Client: My target is an albicidin resistance protein from a Gemmatimonadota bacterium, possibly just one domain of it.

Target sequence: MIYEKYYTPEQLGQLEEHAGEVGEERIQAVQQEWTELFAAYQAAMEEGCDPASDEVQDLARRSAALIQEFTGGDEAIAASLGNMYKTEGGEDISSSHGMNTSPELWEYMGKAGAVLRGDS

Starting minibinder, 75 residues: SSDESKMFYINFNLAIAIFKKAKKNGGDPKEIKDIREILRKNKVLARMFMAYVLLFGDEEDIKLLKKIMEELANQ

Backbone model:
């Protein structure tokens, strides 16, 4: 299994324990909330909403909070493999390359994230 | 379903861990392949992982994400 290449049994056990602390119901709810957030980004983009607008920034804050909740208990485990993402990013993280997930949506979400991180 | 929820949590955090390692290793193809395998199996996980990189990542992270997702999207 892939996780056996990257985690010791002790690290995997900690990750399983953290999954248990979050709980099955919350993990399922996060998946559902994420699905709704992704659809909301798509709808906002199609409506022409500015990524810096209050509406889109609310989506970005909710997205960040969900991700941080899902990784917050596991940051110590993930950090043990590398601590190289602490660089504060630039304002524009556009990626215009086709990934079959709409390249426009990628760019839109990236712009929203850049505003959330860098423009305050 | 309990196993599926646990595996979603584990695989999401594993994808992040491998991604950080792949970046440190200059985009090692072996590690990129492992990330793609994880993401291919669960589209919700793939979108959440993408958002993680887009919200918290720097320019180099986004380049690596683009490379990872390019082949995944075409399959």
């Amino acid at each position: 299994m892939i996780y056996e290449k990257y985690y010791t049994p002790e690290q995997l056990g900690q990750l399983e324990e953290h999954a248990g602390e979050v709980g099955e119901e919350r993990i399922q709810a996060v998946q559902q909330e994420w699905t709704e957030l992704f659809a909301a980004y798509q709808a906002a983009m199609e409506e022409g909403c500015d990524p810096a607008s209050d509406e889109v920034q609310d989506l970005a804050r909710r997205s960040a909070a969900l991700i941080q909740e899902f990784t917050g208990g596991d940051e110590a485990i993930a950090a043990s493999l590398g601590n190289m993402y602490k660089t504060e990013g630039g304002e524009d993280i556009s990626s215009s390359h086709g990934m079959n997930t709409s390249p426009e949506l990628w760019e839109y979400m990236g712009k929203a994230g850049a505003v959330l991180r860098g423009d305050s | 379903s309990s196993d599926e929820s646990k595996m979603f949590y584990i695989n999401f955090n594993l994808a992040i861990a491998i991604f950080k390692k792949a970046k440190k290793n200059g985009g090692d193809p072996k590690e990129i392949k492992d990330i793609r395998e994880i993401l291919r199996k669960n589209k919700v996980l793939a979108r959440m992982f993408m958002a993680y990189v887009l919200l918290f990542g720097d320019e180099e992270d986004i380049k690596l994400l683009k490379k990872i997702m390019e082949e995944l999207a075409n399959q």

Where does it sit?

Consultant: On a mostly helical site. Binder helix 1 lies against the target's Y6, Y7, L15 and F70, and helix 3 against its W34, I67 and W106. Every structure and binding effect here is computed rather than measured.

Client: My mutations are all on the binder, and the partners I name are the target's. The first candidate has M48L, L55Q and D58M. M48 packs on V30, W34, I67 and F70, L55 meets S63 and R117, and D58 has no steady partner. Is this likely to harm binding?

Consultant: Yes, it is predicted to. The pose shifts, L48 keeps only W34, and Q55 makes little contact. M58 reaches the target's N83, apparently too little compensation for loosening helix 3.

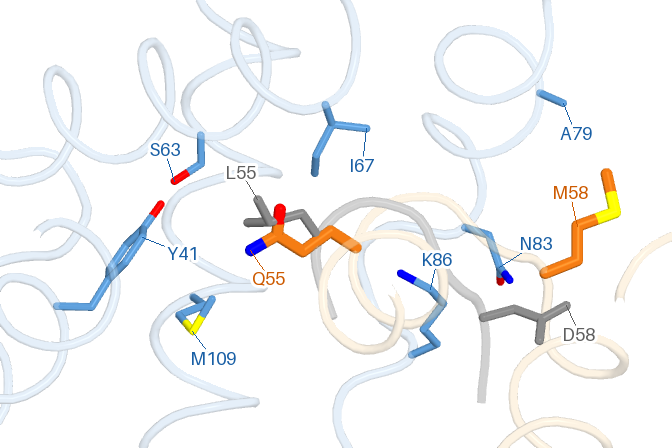
L55Q and D58M near the target's S63, I67 and N83, with old side chains gray, new ones orange and target residues blue. The close-ups each come from a single predicted structure, whose polar contacts are dashed; the text follows the consensus of the predictions, so the two can differ.

Client: Take Y9N, M50W and A51V. Y9 nestles among L15, H18, A19, V22 and F70, M50 touches F38, T101 and W106, and A51 touches W34. Is this variant worse than the start?

Consultant: Yes, far worse in the prediction, with no reliable pose. Losing the tyrosine ring or crowding helix 3 could each be responsible.

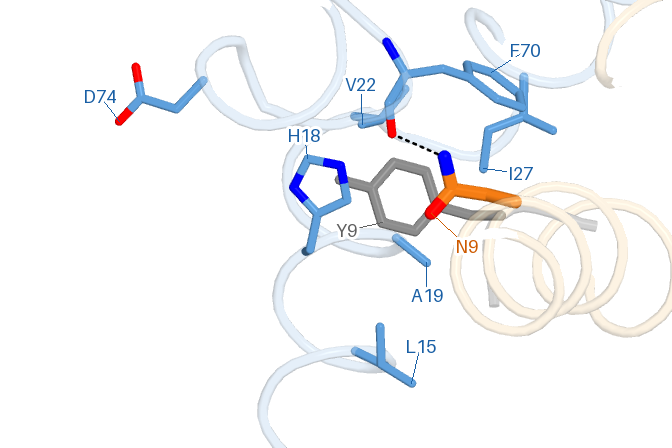
Y9N beside the target's L15, H18 and F70.

Client: What would you expect from F8L, Y9P, I16M and F56Y? F8 packs on I27, Q31 and F70, beside Y9. I16 grazes T71, and F56 covers A64, I67 and Q68.

Consultant: Expect much weaker binding. M16 and Y56 find packing, but L8 loses the target's Q31, and P9 loses L15, H18, V22 and a hydrogen bond to F70's backbone. Proline may also distort helix 1.

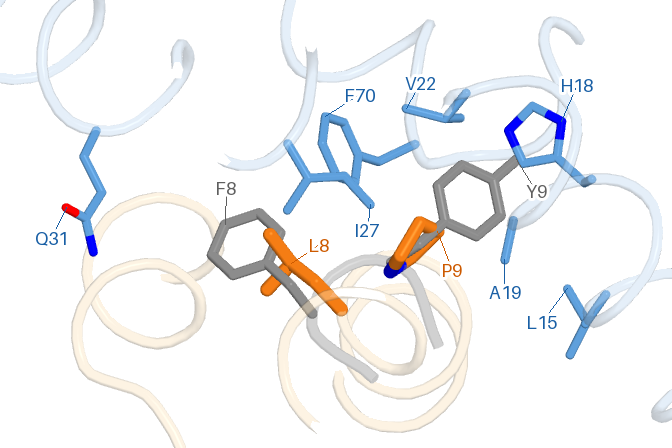
Y9P and F8L near the target's L15, I27 and F70.

Client: Are I10F, F12N, K21I and M50F likely to hurt? I10 touches L12 and L15, F12 touches F70 and T71, K21 rests on Y6, and M50 lies between F38 and W106.

Consultant: Yes, severely, by prediction. No dependable pose emerges, so I can only suspect the added bulk or the polar asparagine facing the target's F70.

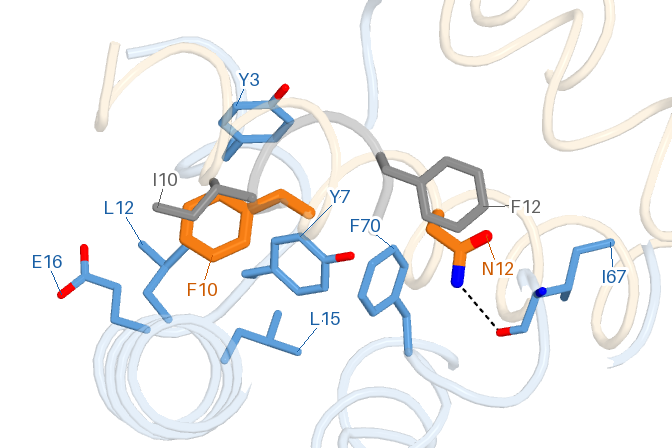
I10F and F12N near the target's L15 and F70.

Client: Is a candidate with F8H, I18Y and L54F worse? F8 sits on I27 and F70, I18 on Y6, and L54 on W106 and G110.

Consultant: Yes, predicted binding is far worse, and the pose is again uncertain. Histidine may be too polar for that patch, or the larger rings may not fit.

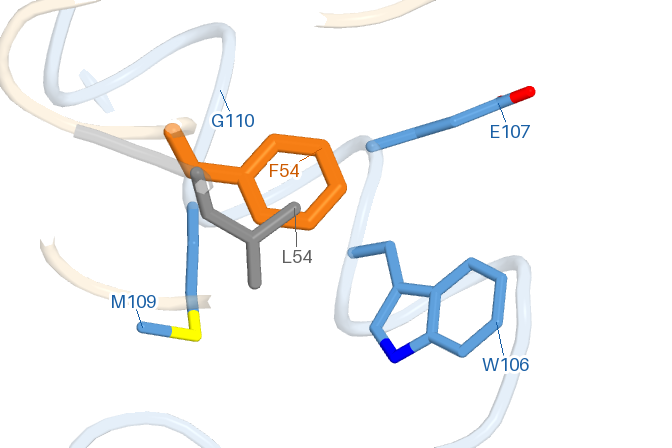
L54F beside the target's W106 and G110.

Client: What about K24I, F56Q and L65Q? The old residues pack on M84, the patch around I67, and W106, respectively.

Consultant: Expect weaker binding. All the replacements merely brush the target. Glutamine probably covers these greasy surfaces poorly, though the mutations' effects can't be separated.

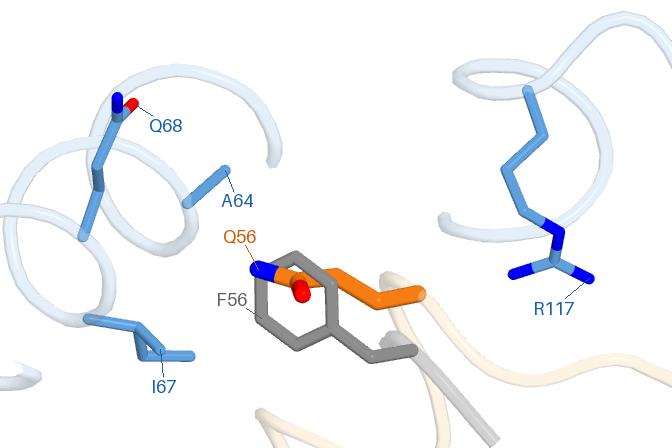
F56Q near the target's A64, I67 and Q68.

Client: Would S1G, E59V and L65Y be harmful? S1 skims E24 and Q28, E59 has no lasting contact, and L65 leans on W106.

Consultant: No, likely neutral, so the start remains the current lead. In a shifted pose, Y65 keeps the target's W106 and adds M99, while V59 finds M84. Losses elsewhere may offset that.

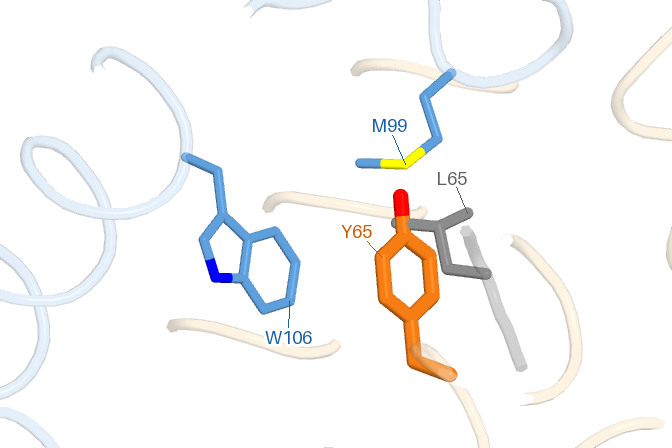
L65Y with the target's M99 and W106.

Client: Is the I10V, R47E and F56T variant worse? I10 contacts L12 and L15, R47 contacts W34 and F38, and F56 the I67 patch.

Consultant: No, they're predicted to be comparable, and the lead stands. V10 keeps the target's L15, E47 adds W106, and T56 switches to L81. So neither the ring at 56 nor the positive charge at 47 looks essential.

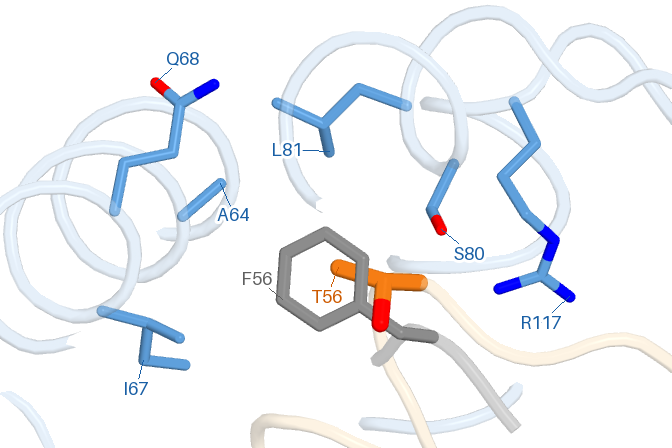
F56T near the target's I67 and L81.

Client: What would M7F, V44H and M48L do? M7 touches Y3, V44 touches Q31, and M48 spans V30 to F70.

Consultant: Probably weaken binding. H44 keeps the target's Q31, but F7 hardly meets Y3, and L48 holds only W34. As in the earlier M48L candidate, binder L54 loses its backbone hydrogen bond to R117, hinting that leucine at 48 unsettles helix 3.

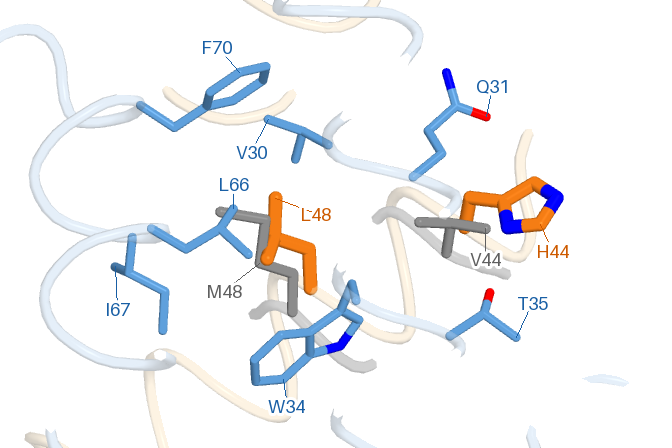
M48L and V44H near the target's Q31 and W34.

Client: Are N13Q, A17R and I38V likely to be harmful? The old residues pack on L15, Y7 and I2, respectively.

Consultant: No, likely beneficial, and this becomes the current lead. Q13 hydrogen-bonds with the target's Y7 and F70 backbone. R17 lies across Y6 and Y7 and bonds to Y6's backbone. Longer polar side chains plausibly reach groups the short ones couldn't, while V38 nearly lets go of I2.

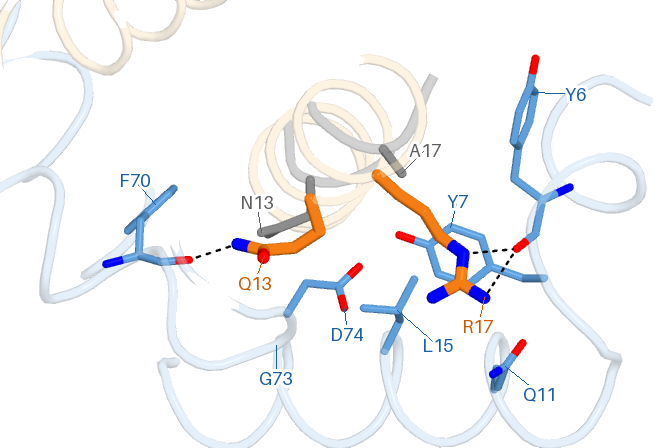
N13Q and A17R with the target's Y6, Y7 and F70.

Client: Is K6R, L55V and A73L worse than that new lead? K6 touches A19, A73 touches H97, and L55 packs on S63 with a backbone bond to R117.

Consultant: Yes, worse as modelled, although R6 forms a salt bridge with the target's E16 and L73 finds G98 and M99. V55 keeps the R117 bond but loses S63; valine may be too short, and it suits helices less well.

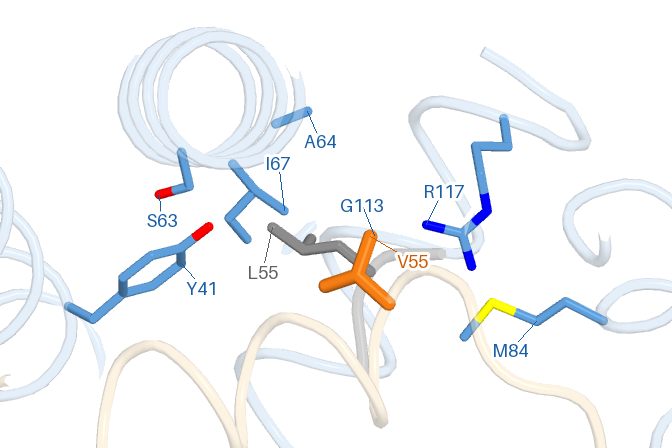
L55V near the target's S63 and R117.

Client: What would you expect from S5D, R17A and D34E? S5 bonds to Q28, R17 grips Y6 and Y7, and D34 pairs with K5 and Y6.

Consultant: Expect weaker binding. D5 adds a hydrogen bond to the target's Q31 and E34 preserves the salt bridge, but A17 scarcely reaches the tyrosines. That points toward arginine's value without isolating it.

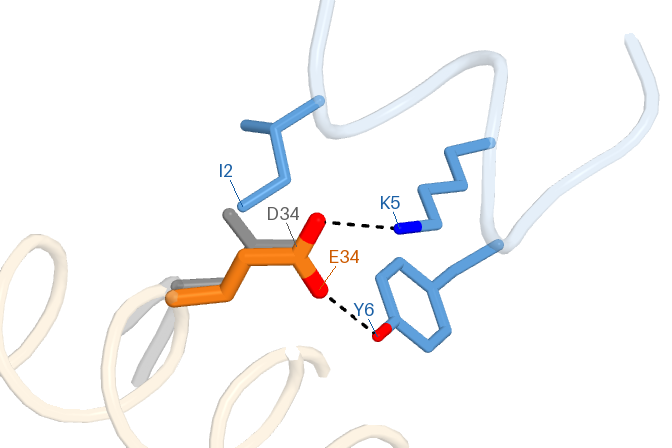
D34E with the target's I2, K5 and Y6.

Client: Might L14Y, D34S and K66N hurt? L14 sits among I2, Y3, Y6 and Y7, while D34 and K66 form salt bridges with K5 and E91.

Consultant: Yes, likely harmful. Y14 keeps its neighbours, and both it and N66 bond to the target's backbone, but S34 disengages. Losing the salt bridges may be the cost.

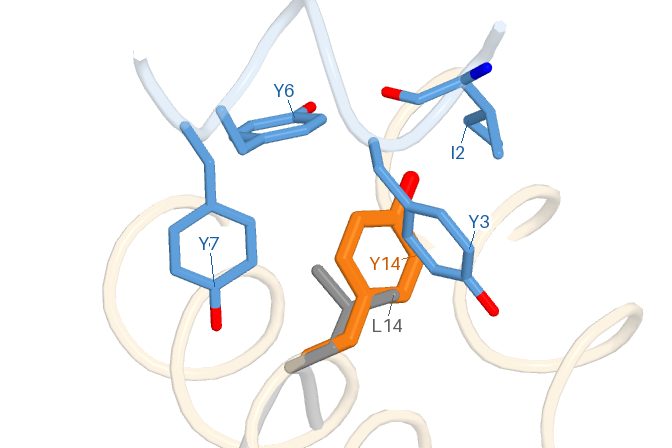
L14Y among the target's I2, Y3, Y6 and Y7.

Client: Is K6S, I10V and F12V worse than the current lead? K6 touches A19, I10 touches Y3, L15 and E16, and F12 touches F70.

Consultant: Yes, it's predicted worse. S6 withdraws from the target's A19, V10 loses E16, and V12 meets F70 with a smaller surface. Since I10V appeared in a neutral candidate, I suspect the others more.

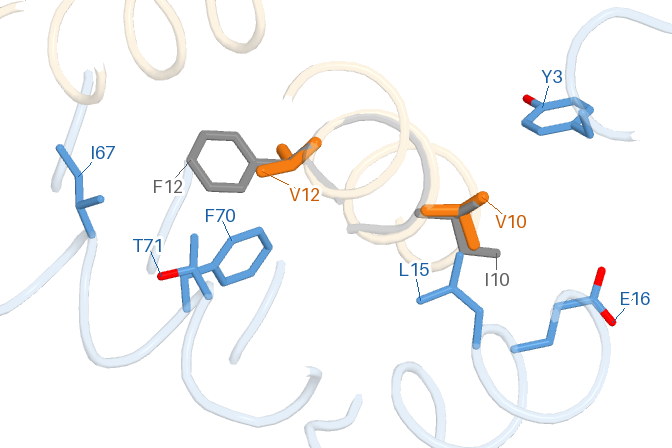
I10V and F12V near the target's L15 and F70.

Client: And L14M, I16D, L54I and A73L? L14 packs by Y6, I16 skims T71, E75 and I77, L54 meets W106, G110 and R117, and A73 meets H97.

Consultant: Expect a weaker binder. M14 loses the target's Y6, I54 trades G110 for M109, and L73 moves to M99. D16 makes no stable contact, perhaps repelled by E75. No single cause stands out.

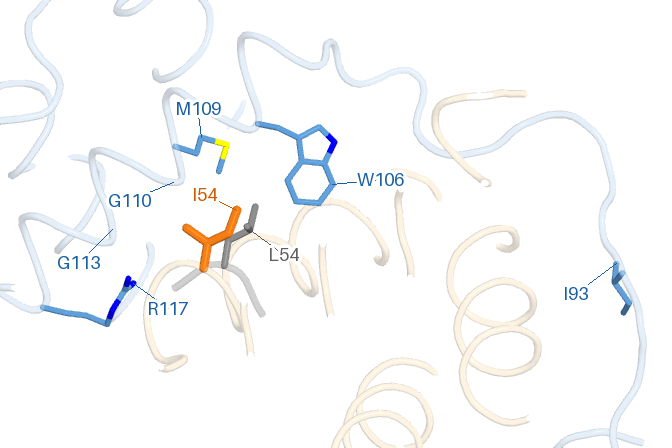
L54I near the target's W106, M109 and G110.

Client: Are L14V, A51M and E70T likely to do harm? L14 occupies the tyrosine cluster, A51 touches W34, and E70 has no regular partner.

Consultant: No, likely neutral, leaving the lead unchanged. V14 gives up the target's I2 and Y6, while M51 extends to I67 and M109, perhaps balancing it. T70 stays uninvolved.

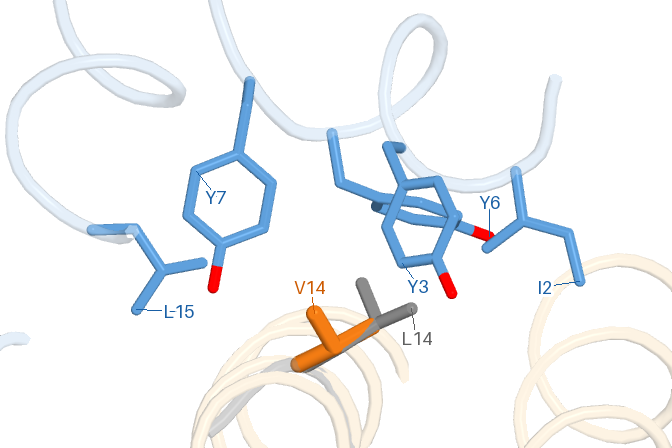
L14V near the target's Y3 and Y7.

Client: Is R47K, M48Q, A51S and I62F worse? R47 packs on F38 and W106, M48 on V30, W34, I67 and F70, and A51 on W34. I62 grazes R117.

Consultant: No, it's predicted to be better, and takes over as current lead. Q48 narrows its packing to the target's W34, as leucine did, but adds a hydrogen bond there, which may be the difference. K47 keeps F38, S51 keeps W34, and F62 stays peripheral. Binder N42 also gains a bond to Q31, so credit remains unassigned.

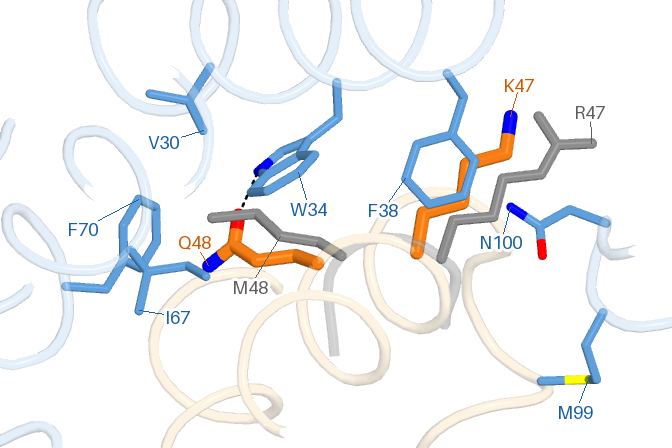
M48Q and R47K near the target's W34 and F38.

Client: What would L39M, G57I, K63F and E71D do? G57 brushes I77 and R117; the rest lack steady contacts.

Consultant: Probably weaken binding. M39 reaches the target's H97, but I57 makes only glancing contact, and F63 and D71 nothing lasting. The pose shifts, and binder F19 and K20 lose I77 and A76. Perhaps the binder's loop needs glycine's flexibility.

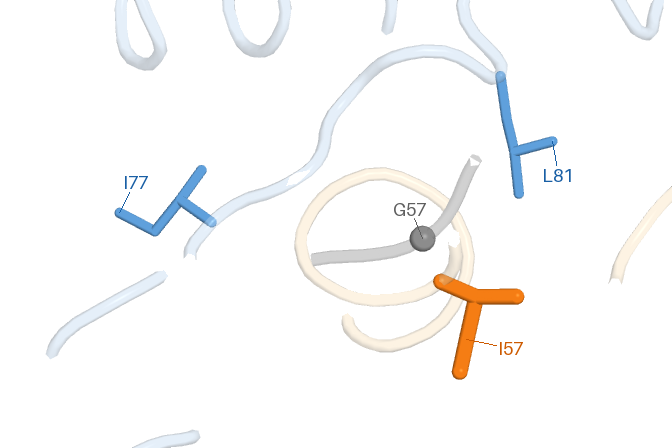
G57I near the target's I77 and L81.

Client: Which design comes out best overall?

Consultant: The one carrying N13Q, A17R, I38V, R47K, M48Q, A51S and I62F. Its predicted binding is far better than the start's, with a confidently modelled interface.

Final sequence: SSDESKMFYINFQLAIRIFKKAKKNGGDPKEIKDIREVLRKNKVLAKQFMSYVLLFGDEEDFKLLKKIMEELANQ

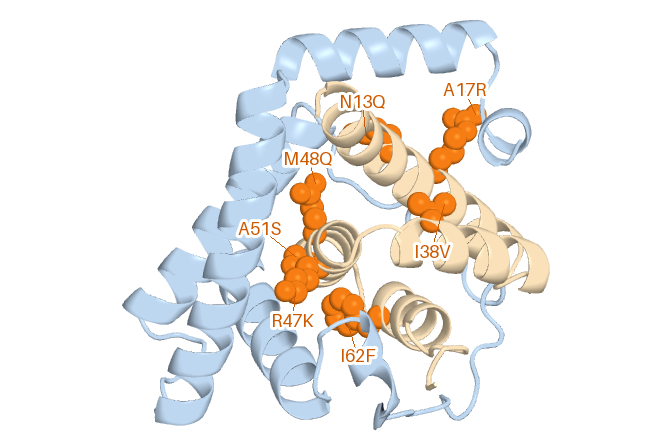
The final complex, with the target pale blue, the binder pale orange and changed side chains as orange spheres.

Client: So what does this target want?

Consultant: On binder helix 1, the predictions favor aromatic F8, Y9 and F12 around the target's F70, with long hydrogen-bonding Q13 and R17 reaching its backbone near Y6 and Y7. An acid at binder position 34 complements the target's K5.

On helix 3, they favor glutamine at 48 against the target's W34, methionine at 50 between F38 and W106, and leucines at 54 and 55, whose backbones bond to R117. Binder positions 14, 51, 56 and 65 tolerate some substitutions.

They disfavor removing helix 1's rings, putting bulky aromatics at 50 or 54, leucine at 48, and replacing G57. Because mutations always come in groups, each of these preferences is an inference.